# Nanobody variants against a Phytophthora kernoviae UPF0029 domain-containing protein

Target sequence (possibly one domain of the protein): MAIIRRSGVKLGPGGLIRAYGAAAQEVLEQAEIIDKVPTQFLRVRTSFSYVDVVKRACEHFTAEFVSQEFTQDATFTLSVPVHNTTQFVDFVKTKSSGRVEVEEL

Starting nanobody, numbered sequentially: QVQLVESGGGLVRTGGSLRLSCAASGSTFGILLMKWYRQAPGLQREWIATIRNNGRTRYASSVEGRFTGSRENEETVYLYLNNLEPEDTAVYYCEVILAQGGRSYWGQGTQVTVSS

Structure prediction before any mutation:
Amino acid sequence: MAIIRRSGVKLGPGGLIRAYGAAAQEVLEQAEIIDKVPTQFLRVRTSFSYVDVVKRACEHFTAEFVSQEFTQDATFTLSVPVHNTTQFVDFVKTKSSGRVEVEEL
Amino acid sequence: QVQLVESGGGLVRTGGSLRLSCAASGSTFGILLMKWYRQAPGLQREWIATIRNNGRTRYASSVEGRFTGSRENEETVYLYLNNLEPEDTAVYYCEVILAQGGRSYWGQGTQVTVSS
Repeated sequence: MAIIRRSGVKLGPGGLIRAYGAAAQEVLEQAEIIDKVPTQFLRVRTSFSYVDVVKRACEHFTAEFVSQEFTQDATFTLSVPVHNTTQFVDFVKTKSSGRVEVEEL
Repeated sequence: QVQLVESGGGLVRTGGSLRLSCAASGSTFGILLMKWYRQAPGLQREWIATIRNNGRTRYASSVEGRFTGSRENEETVYLYLNNLEPEDTAVYYCEVILAQGGRSYWGQGTQVTVSS
């Protein structure tokens, strides 16, 4: 649950105006809560050769990037609708011949 | 590096309640979720609760309705254990998962013992 302070300095630039947009934002946040689908986090590891496969899977299955880390490999932390997770995993495994690793968090 | 400290364990009678704490410190930027597990003697470690950074919770069926997780802040979560039974006797562990790389850190655990 998000805590909203009307007088808070935790808000971004123009905080008082955005705190008042936060009254409208409070309505949007309530609508957002009502409309949200259940999601879960996945950790996806792959060589750079299959990054496009992962990005296309995110588009197809409405996954969002939480973080991206590029070292020797690409590691993504994703938020994926629960009902799309099996299809997401099947897509990336098939398109990569099993070389994309997926772990549910 | 992240350090986790669980606390709040102890000896309690059947039907009693406890509150466990898990506090993360160190390089705690970007905590994604914190999870509770338990391990009874001779058994494998069992997932029991997940508390996401937005406060949403999930529970294993074995504890749902009796245990409640909550997030106090970005680095600290609680697990309220209610209506405890001897079968809940275990070492309770906390795991934190960071958004960056999905890195995982564990605490040393806190003992919960439920007597008849």

All structures and binding effects below are computed estimates, not experimental measurements.

## 1. R52Q

Predicted affinity rose with R52Q in CDR2, and this variant became the working design. Gln52 kept arginine's hydrogen bond to the target's Thr39 backbone but lost another to Thr39 and the packing against Phe41. Binder Arg103 lost its salt bridge to target Glu69, while binder Arg58 gained a hydrogen bond to the target's Leu105 backbone, possibly offsetting these losses.

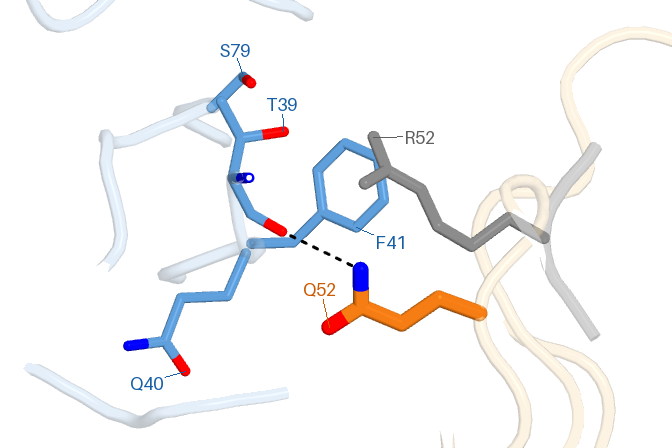
R52Q near target Thr39 and Phe41, with the old side chain gray, the new one orange and target residues blue. Only one of the repeated predictions is pictured each time, with dashes for its possible hydrogen bonds; the discussion ignores those that don't recur across predictions.

## 2. Q52Y

Q52Y was predicted to weaken binding and was dropped. The pose shifted, and Tyr52 hydrogen-bonded to the target's Leu105 backbone instead of Thr39. Binder Arg58 lost its own bond to Leu105, so the rearrangement may have cost more than it supplied.

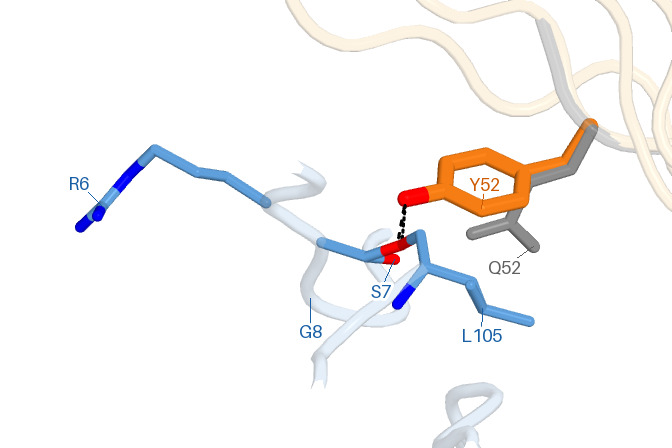
Q52Y with target Arg6, Ser7, Gly8 and Leu105.

## 3. Q100N, G101N, G102P

Together, the CDR3 mutations Q100N, G101N and G102P improved predicted binding, and all were retained. Like their predecessors, both asparagines only grazed the target. Pro102, however, packed against target Gln68, Glu69 and Thr75 and made a backbone hydrogen bond to Arg43. Binder Arg103 regained its salt bridge, and binder Leu32 reached target Val66. Proline may have stiffened the loop favorably, although the mutations were not separated.

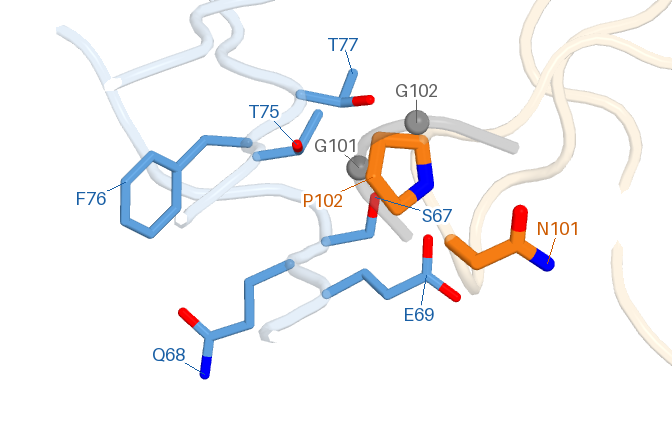
G102P and G101N near target Gln68, Glu69, Thr75 and Thr77.

## 4. Q52W

Predicted binding was essentially unchanged by Q52W, so Gln52 stayed. In the working design, glutamine both bonded to target Thr39 and lay against Phe41; tryptophan instead packed against Phe41 and Leu105. Binder Glu95 gained a salt bridge to target Arg43, but binder Leu33 and Arg58 lost contacts. The gains and losses apparently cancelled.

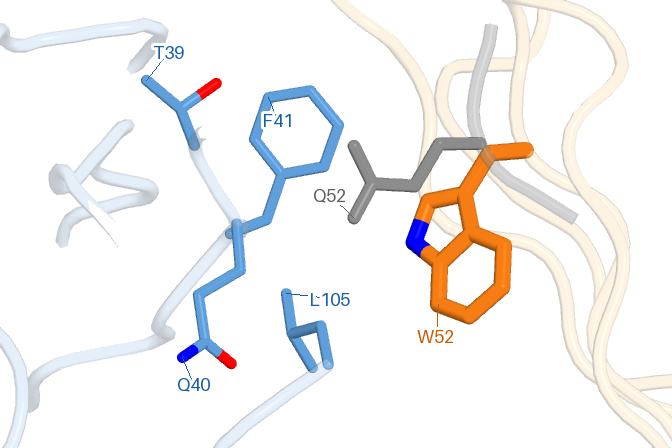
Q52W near target Thr39, Phe41 and Leu105.

## 5. I97D

With I97D in CDR3, predicted affinity fell sharply, and the variant was discarded. Ile97 had packed against target Leu105, whereas the aspartate variant could not be placed reliably. A charged carboxylate was probably a poor partner for leucine's nonpolar side chain.

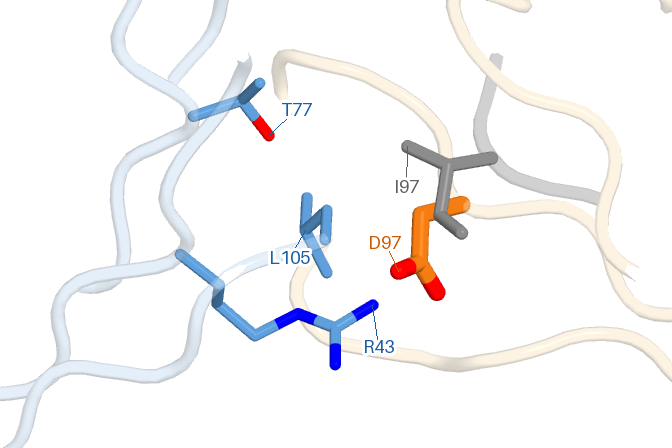
I97D near target Arg43, Thr77 and Leu105.

## 6. L32M, L33T, N101L

The modelled interaction got much weaker with L32M and L33T in CDR1 plus N101L in CDR3, and none was kept. Leu32 had packed against target Phe41 and Val66, and Leu33 against Phe41 and Leu105, while Asn101 was peripheral. Disturbing this hydrophobic patch was a plausible cause, but the variant's pose was uncertain and no mutation was isolated.

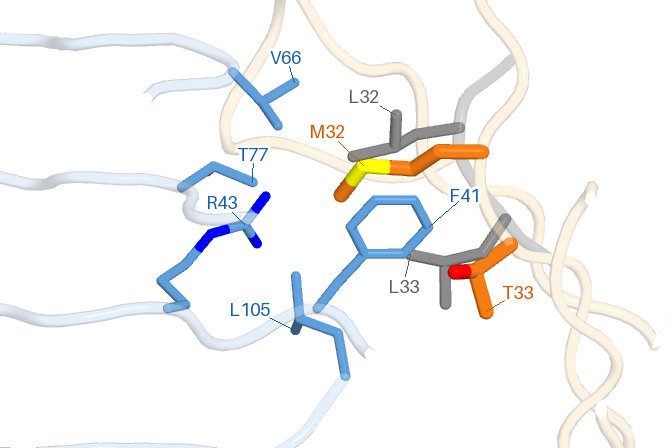
L32M and L33T near target Phe41, Val66 and Leu105.

## 7. L32E, N101G, S104E

Combining L32E, N101G and S104E greatly reduced predicted binding, and the working design stood. No dependable pose emerged. Glu32 put a charge where leucine had met target Phe41 and Val66, and Glu104 replaced a CDR3 serine that hydrogen-bonded to target Arg43. Either could have contributed, as could the flexibility added by Gly101.

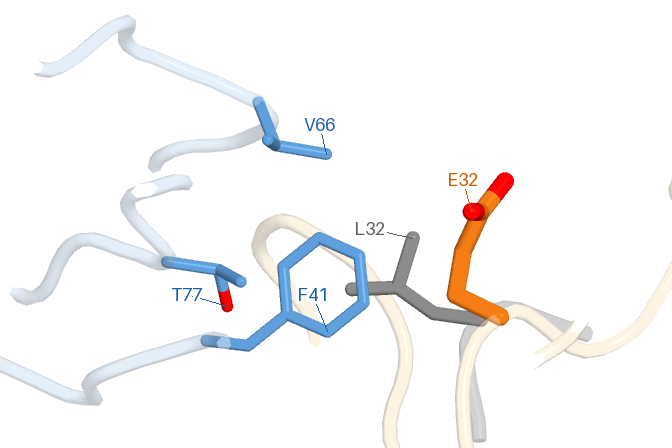
L32E near target Phe41, Val66 and Thr77.

## 8. N53D, P102L, R103W

N53D, P102L and R103W were together predicted to weaken binding severely and were rejected. Asn53 in CDR2 had only brushed target Phe41, but Pro102 had packed closely and Arg103 had paired with target Glu69, a salt bridge tryptophan cannot form. Changing both CDR3 residues may have unseated the loop, though the complex was too uncertain to show this.

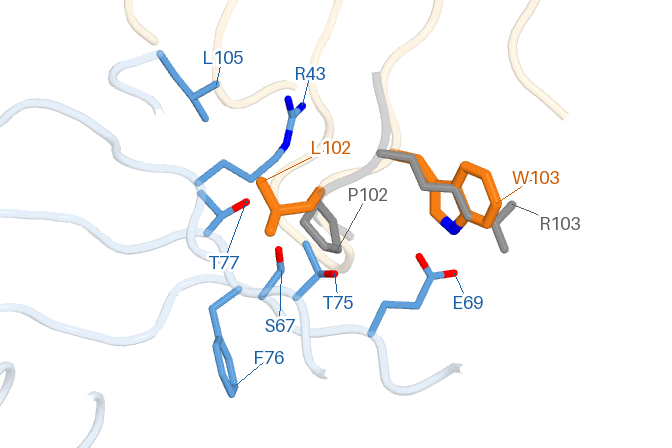
P102L and R103W near target Arg43, Glu69 and Thr75.

## 9. N100D

N100D left predicted affinity about level and was not adopted. Both asparagine and aspartate made only marginal contact with target Ser67, which probably explained why the added charge mattered little.

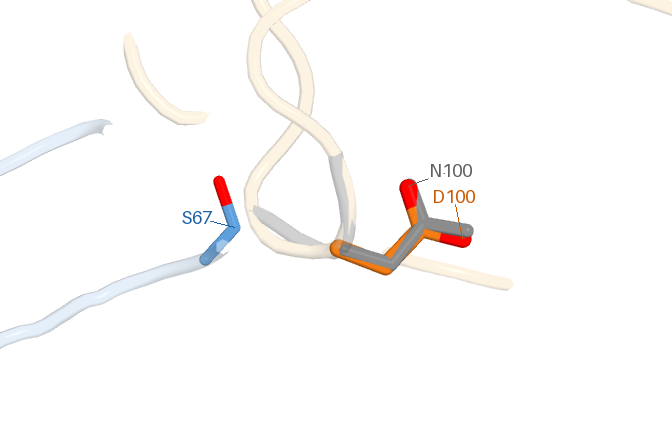
N100D beside target Ser67.

## 10. T50S, N54D

The CDR2 pair T50S and N54D strengthened the modelled interaction and entered the working design. Before and after, residue 50 scarcely reached target Leu105 and residue 54 had no consistent partner, so direct contacts did not explain the gain. Elsewhere, binder Lys35 formed a possibly helpful salt bridge with target Glu103, while binder Leu33 lost contact with Phe41.

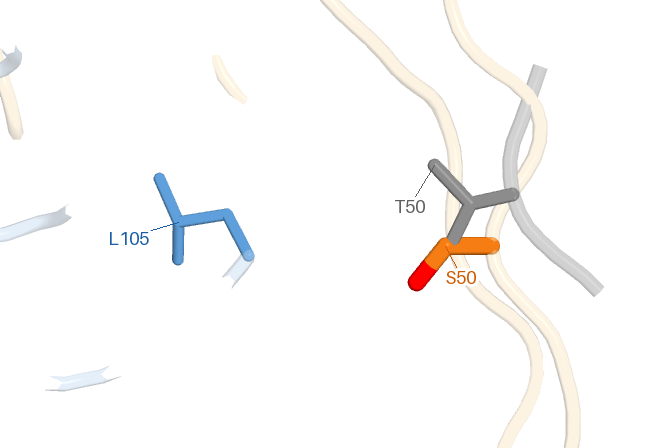
T50S beside target Leu105.

## 11. K35F, I97W

Predicted affinity fell steeply with K35F in CDR1 and I97W in CDR3; neither was carried forward. Lys35 and Ile97 had both packed against target Leu105, and phenylalanine could not replace lysine's salt bridge to Glu103. Two aromatic rings may also have crowded the site, but no reliable pose was available to confirm it.

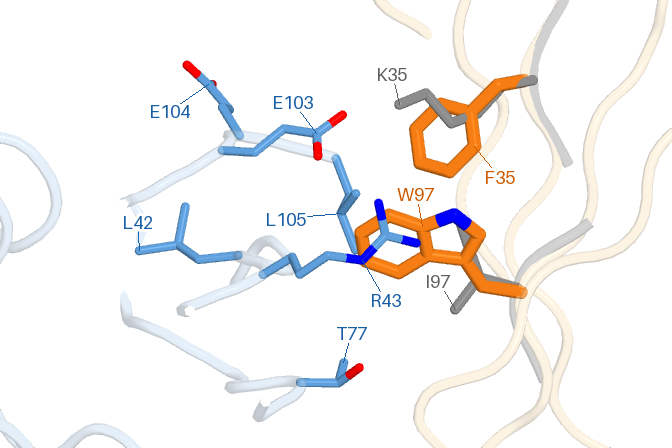
I97W and K35F near target Arg43, Glu103 and Leu105.

## 12. L33V

L33V improved predicted binding and was incorporated into the working design. Leucine had by then packed only against target Leu105, whereas valine met both Leu105 and Phe41. Binder Asn53 also settled against Phe41, suggesting that a shorter side chain, still nonpolar, let the surfaces fit more closely.

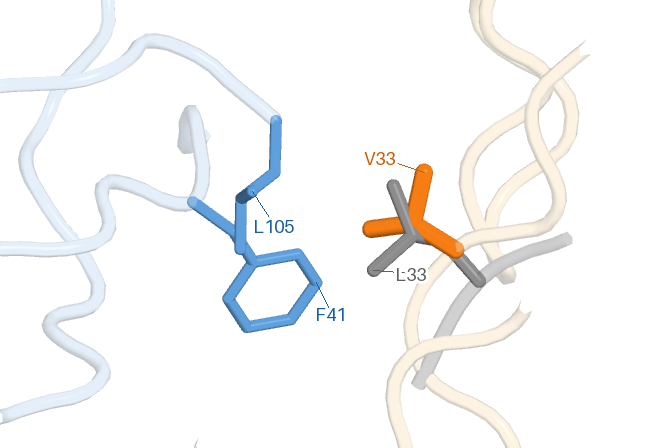
L33V with target Phe41 and Leu105.

## 13. L32F

The modelled interaction became far weaker with L32F, so leucine was retained. Phenylalanine kept leucine's contact with target Phe41 and added Val66 and Thr77. However, binder Gln52 lost its bond to target Thr39, and binder Asn53 left Phe41. The larger ring may have gained its contacts at the expense of CDR2.

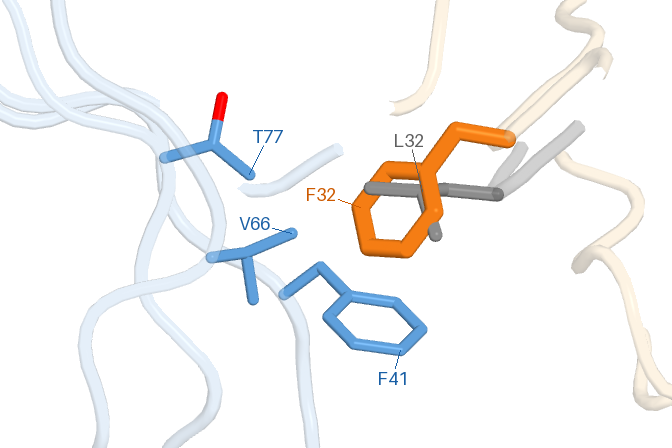
L32F near target Phe41, Val66 and Thr77.

## 14. Q52R, R58N

Predicted binding was reduced by Q52R with R58N, and both were set aside. Arg52 reproduced glutamine's contacts with target Thr39 and Phe41. Arg58 had formed a salt bridge with target Glu104 and hydrogen bonds to the Glu104 and Leu105 backbone, whereas Asn58 made no lasting contact, making position 58 the likelier cause.

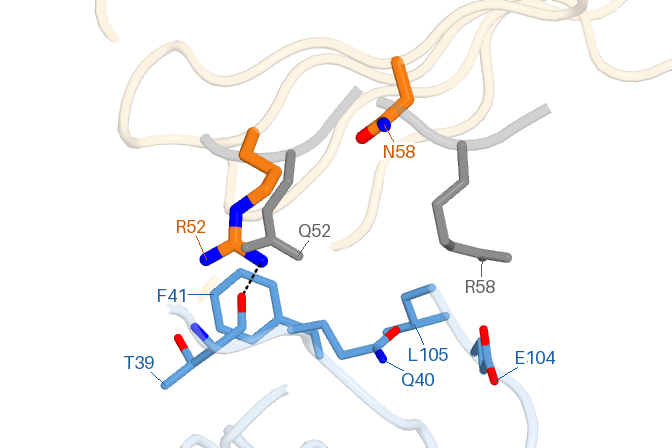
Q52R and R58N near target Thr39, Phe41, Glu104 and Leu105.

## 15. R58N

On its own, R58N also lowered predicted affinity and was not kept. The short, neutral asparagine again lost arginine's hold on the end of the target chain. Binder Gln52 left target Thr39 and Phe41 for the Leu105 backbone, apparently without compensating. Arginine's reach and charge both seemed useful here.

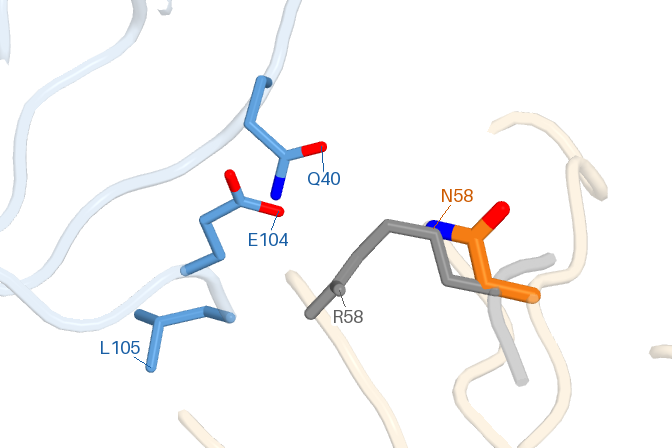
R58N near target Gln40, Glu104 and Leu105.

## 16. P102L

P102L alone was predicted to weaken binding greatly, and proline stayed. Leucine preserved the backbone bond to target Arg43 and packed against Arg43, Glu69 and Thr75, but no longer Gln68. Although binder Arg56 gained a hydrogen bond to target Gln40, the salt bridges from binder Glu95 to Arg43 and Arg103 to Glu69 disappeared. Proline's rigid ring probably helped align these charges.

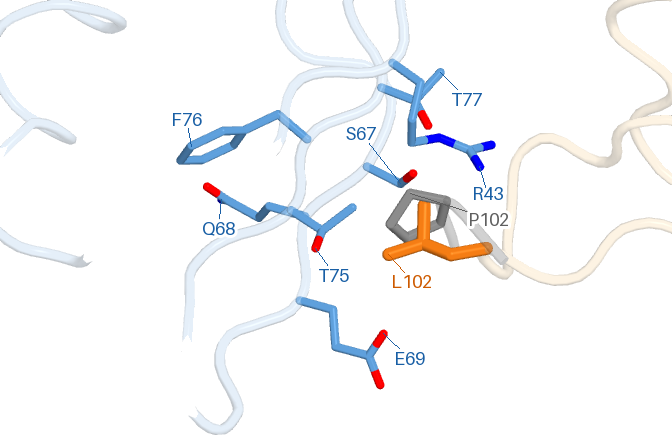
P102L near target Arg43, Gln68, Glu69 and Thr75.

## 17. S50F

Predicted affinity fell with S50F, which was discarded. Phenylalanine packed against target Leu105, which serine had hardly reached. However, binder Lys35 and Arg58 lost their salt bridges to target Glu103 and Glu104, and Arg58 lost its bond to Leu105. The ring's bulk probably displaced these polar contacts.

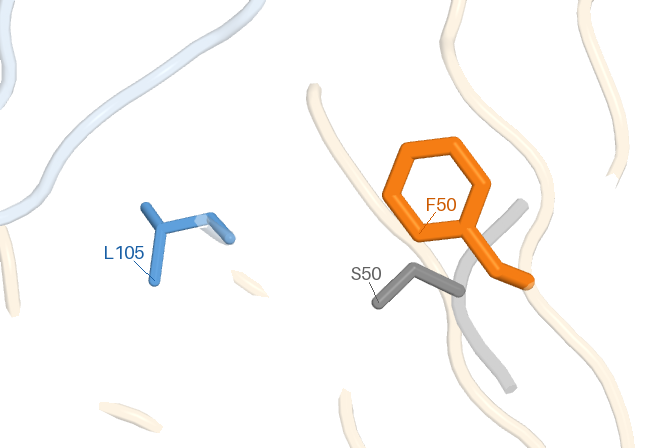
S50F beside target Leu105.

## Final design and target preferences

The best design was variant 12, carrying L33V, T50S, R52Q, N54D, Q100N, G101N and G102P. Its predicted binding was much stronger than that of the starting nanobody, and its interface was modelled with confidence.

Final sequence: QVQLVESGGGLVRTGGSLRLSCAASGSTFGILVMKWYRQAPGLQREWIASIQNDGRTRYASSVEGRFTGSRENEETVYLYLNNLEPEDTAVYYCEVILANNPRSYWGQGTQVTVSS

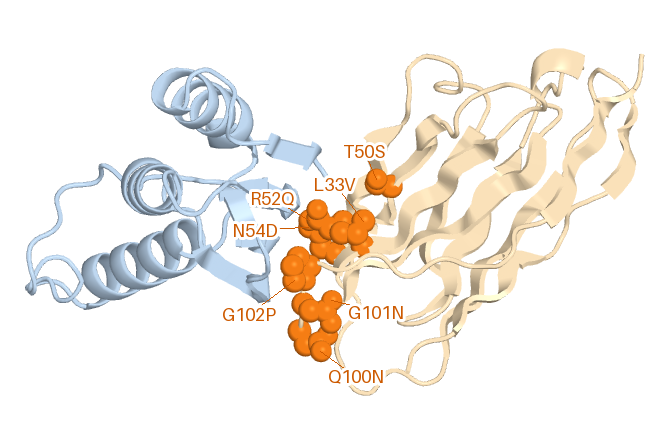
The final complex, with the target pale blue, the binder pale orange and side chains differing from the start as orange spheres.

The predictions favored moderately sized aliphatic side chains against the target's Phe41 and Leu105, supplied by binder Leu32, Val33 and Ile97. Around this patch, they favored complementary charges: binder Lys35 with target Glu103, Arg58 with Glu104, Glu95 with Arg43, and Arg103 with Glu69. Binder Gln52 and Arg56 hydrogen-bonded to the target's Thr39 backbone, and Ser104 to Arg43. Proline was preferred at binder position 102, against the target strands bearing Gln68, Glu69 and Thr75, and a small residue at 50, while position 100 accepted asparagine or aspartate.

The changes to avoid, according to the predictions, were a charge at binder position 97, a short neutral residue at 58, loss of Pro102, and aromatic bulk at 32 or 50, where extra packing came with the loss of neighboring polar contacts.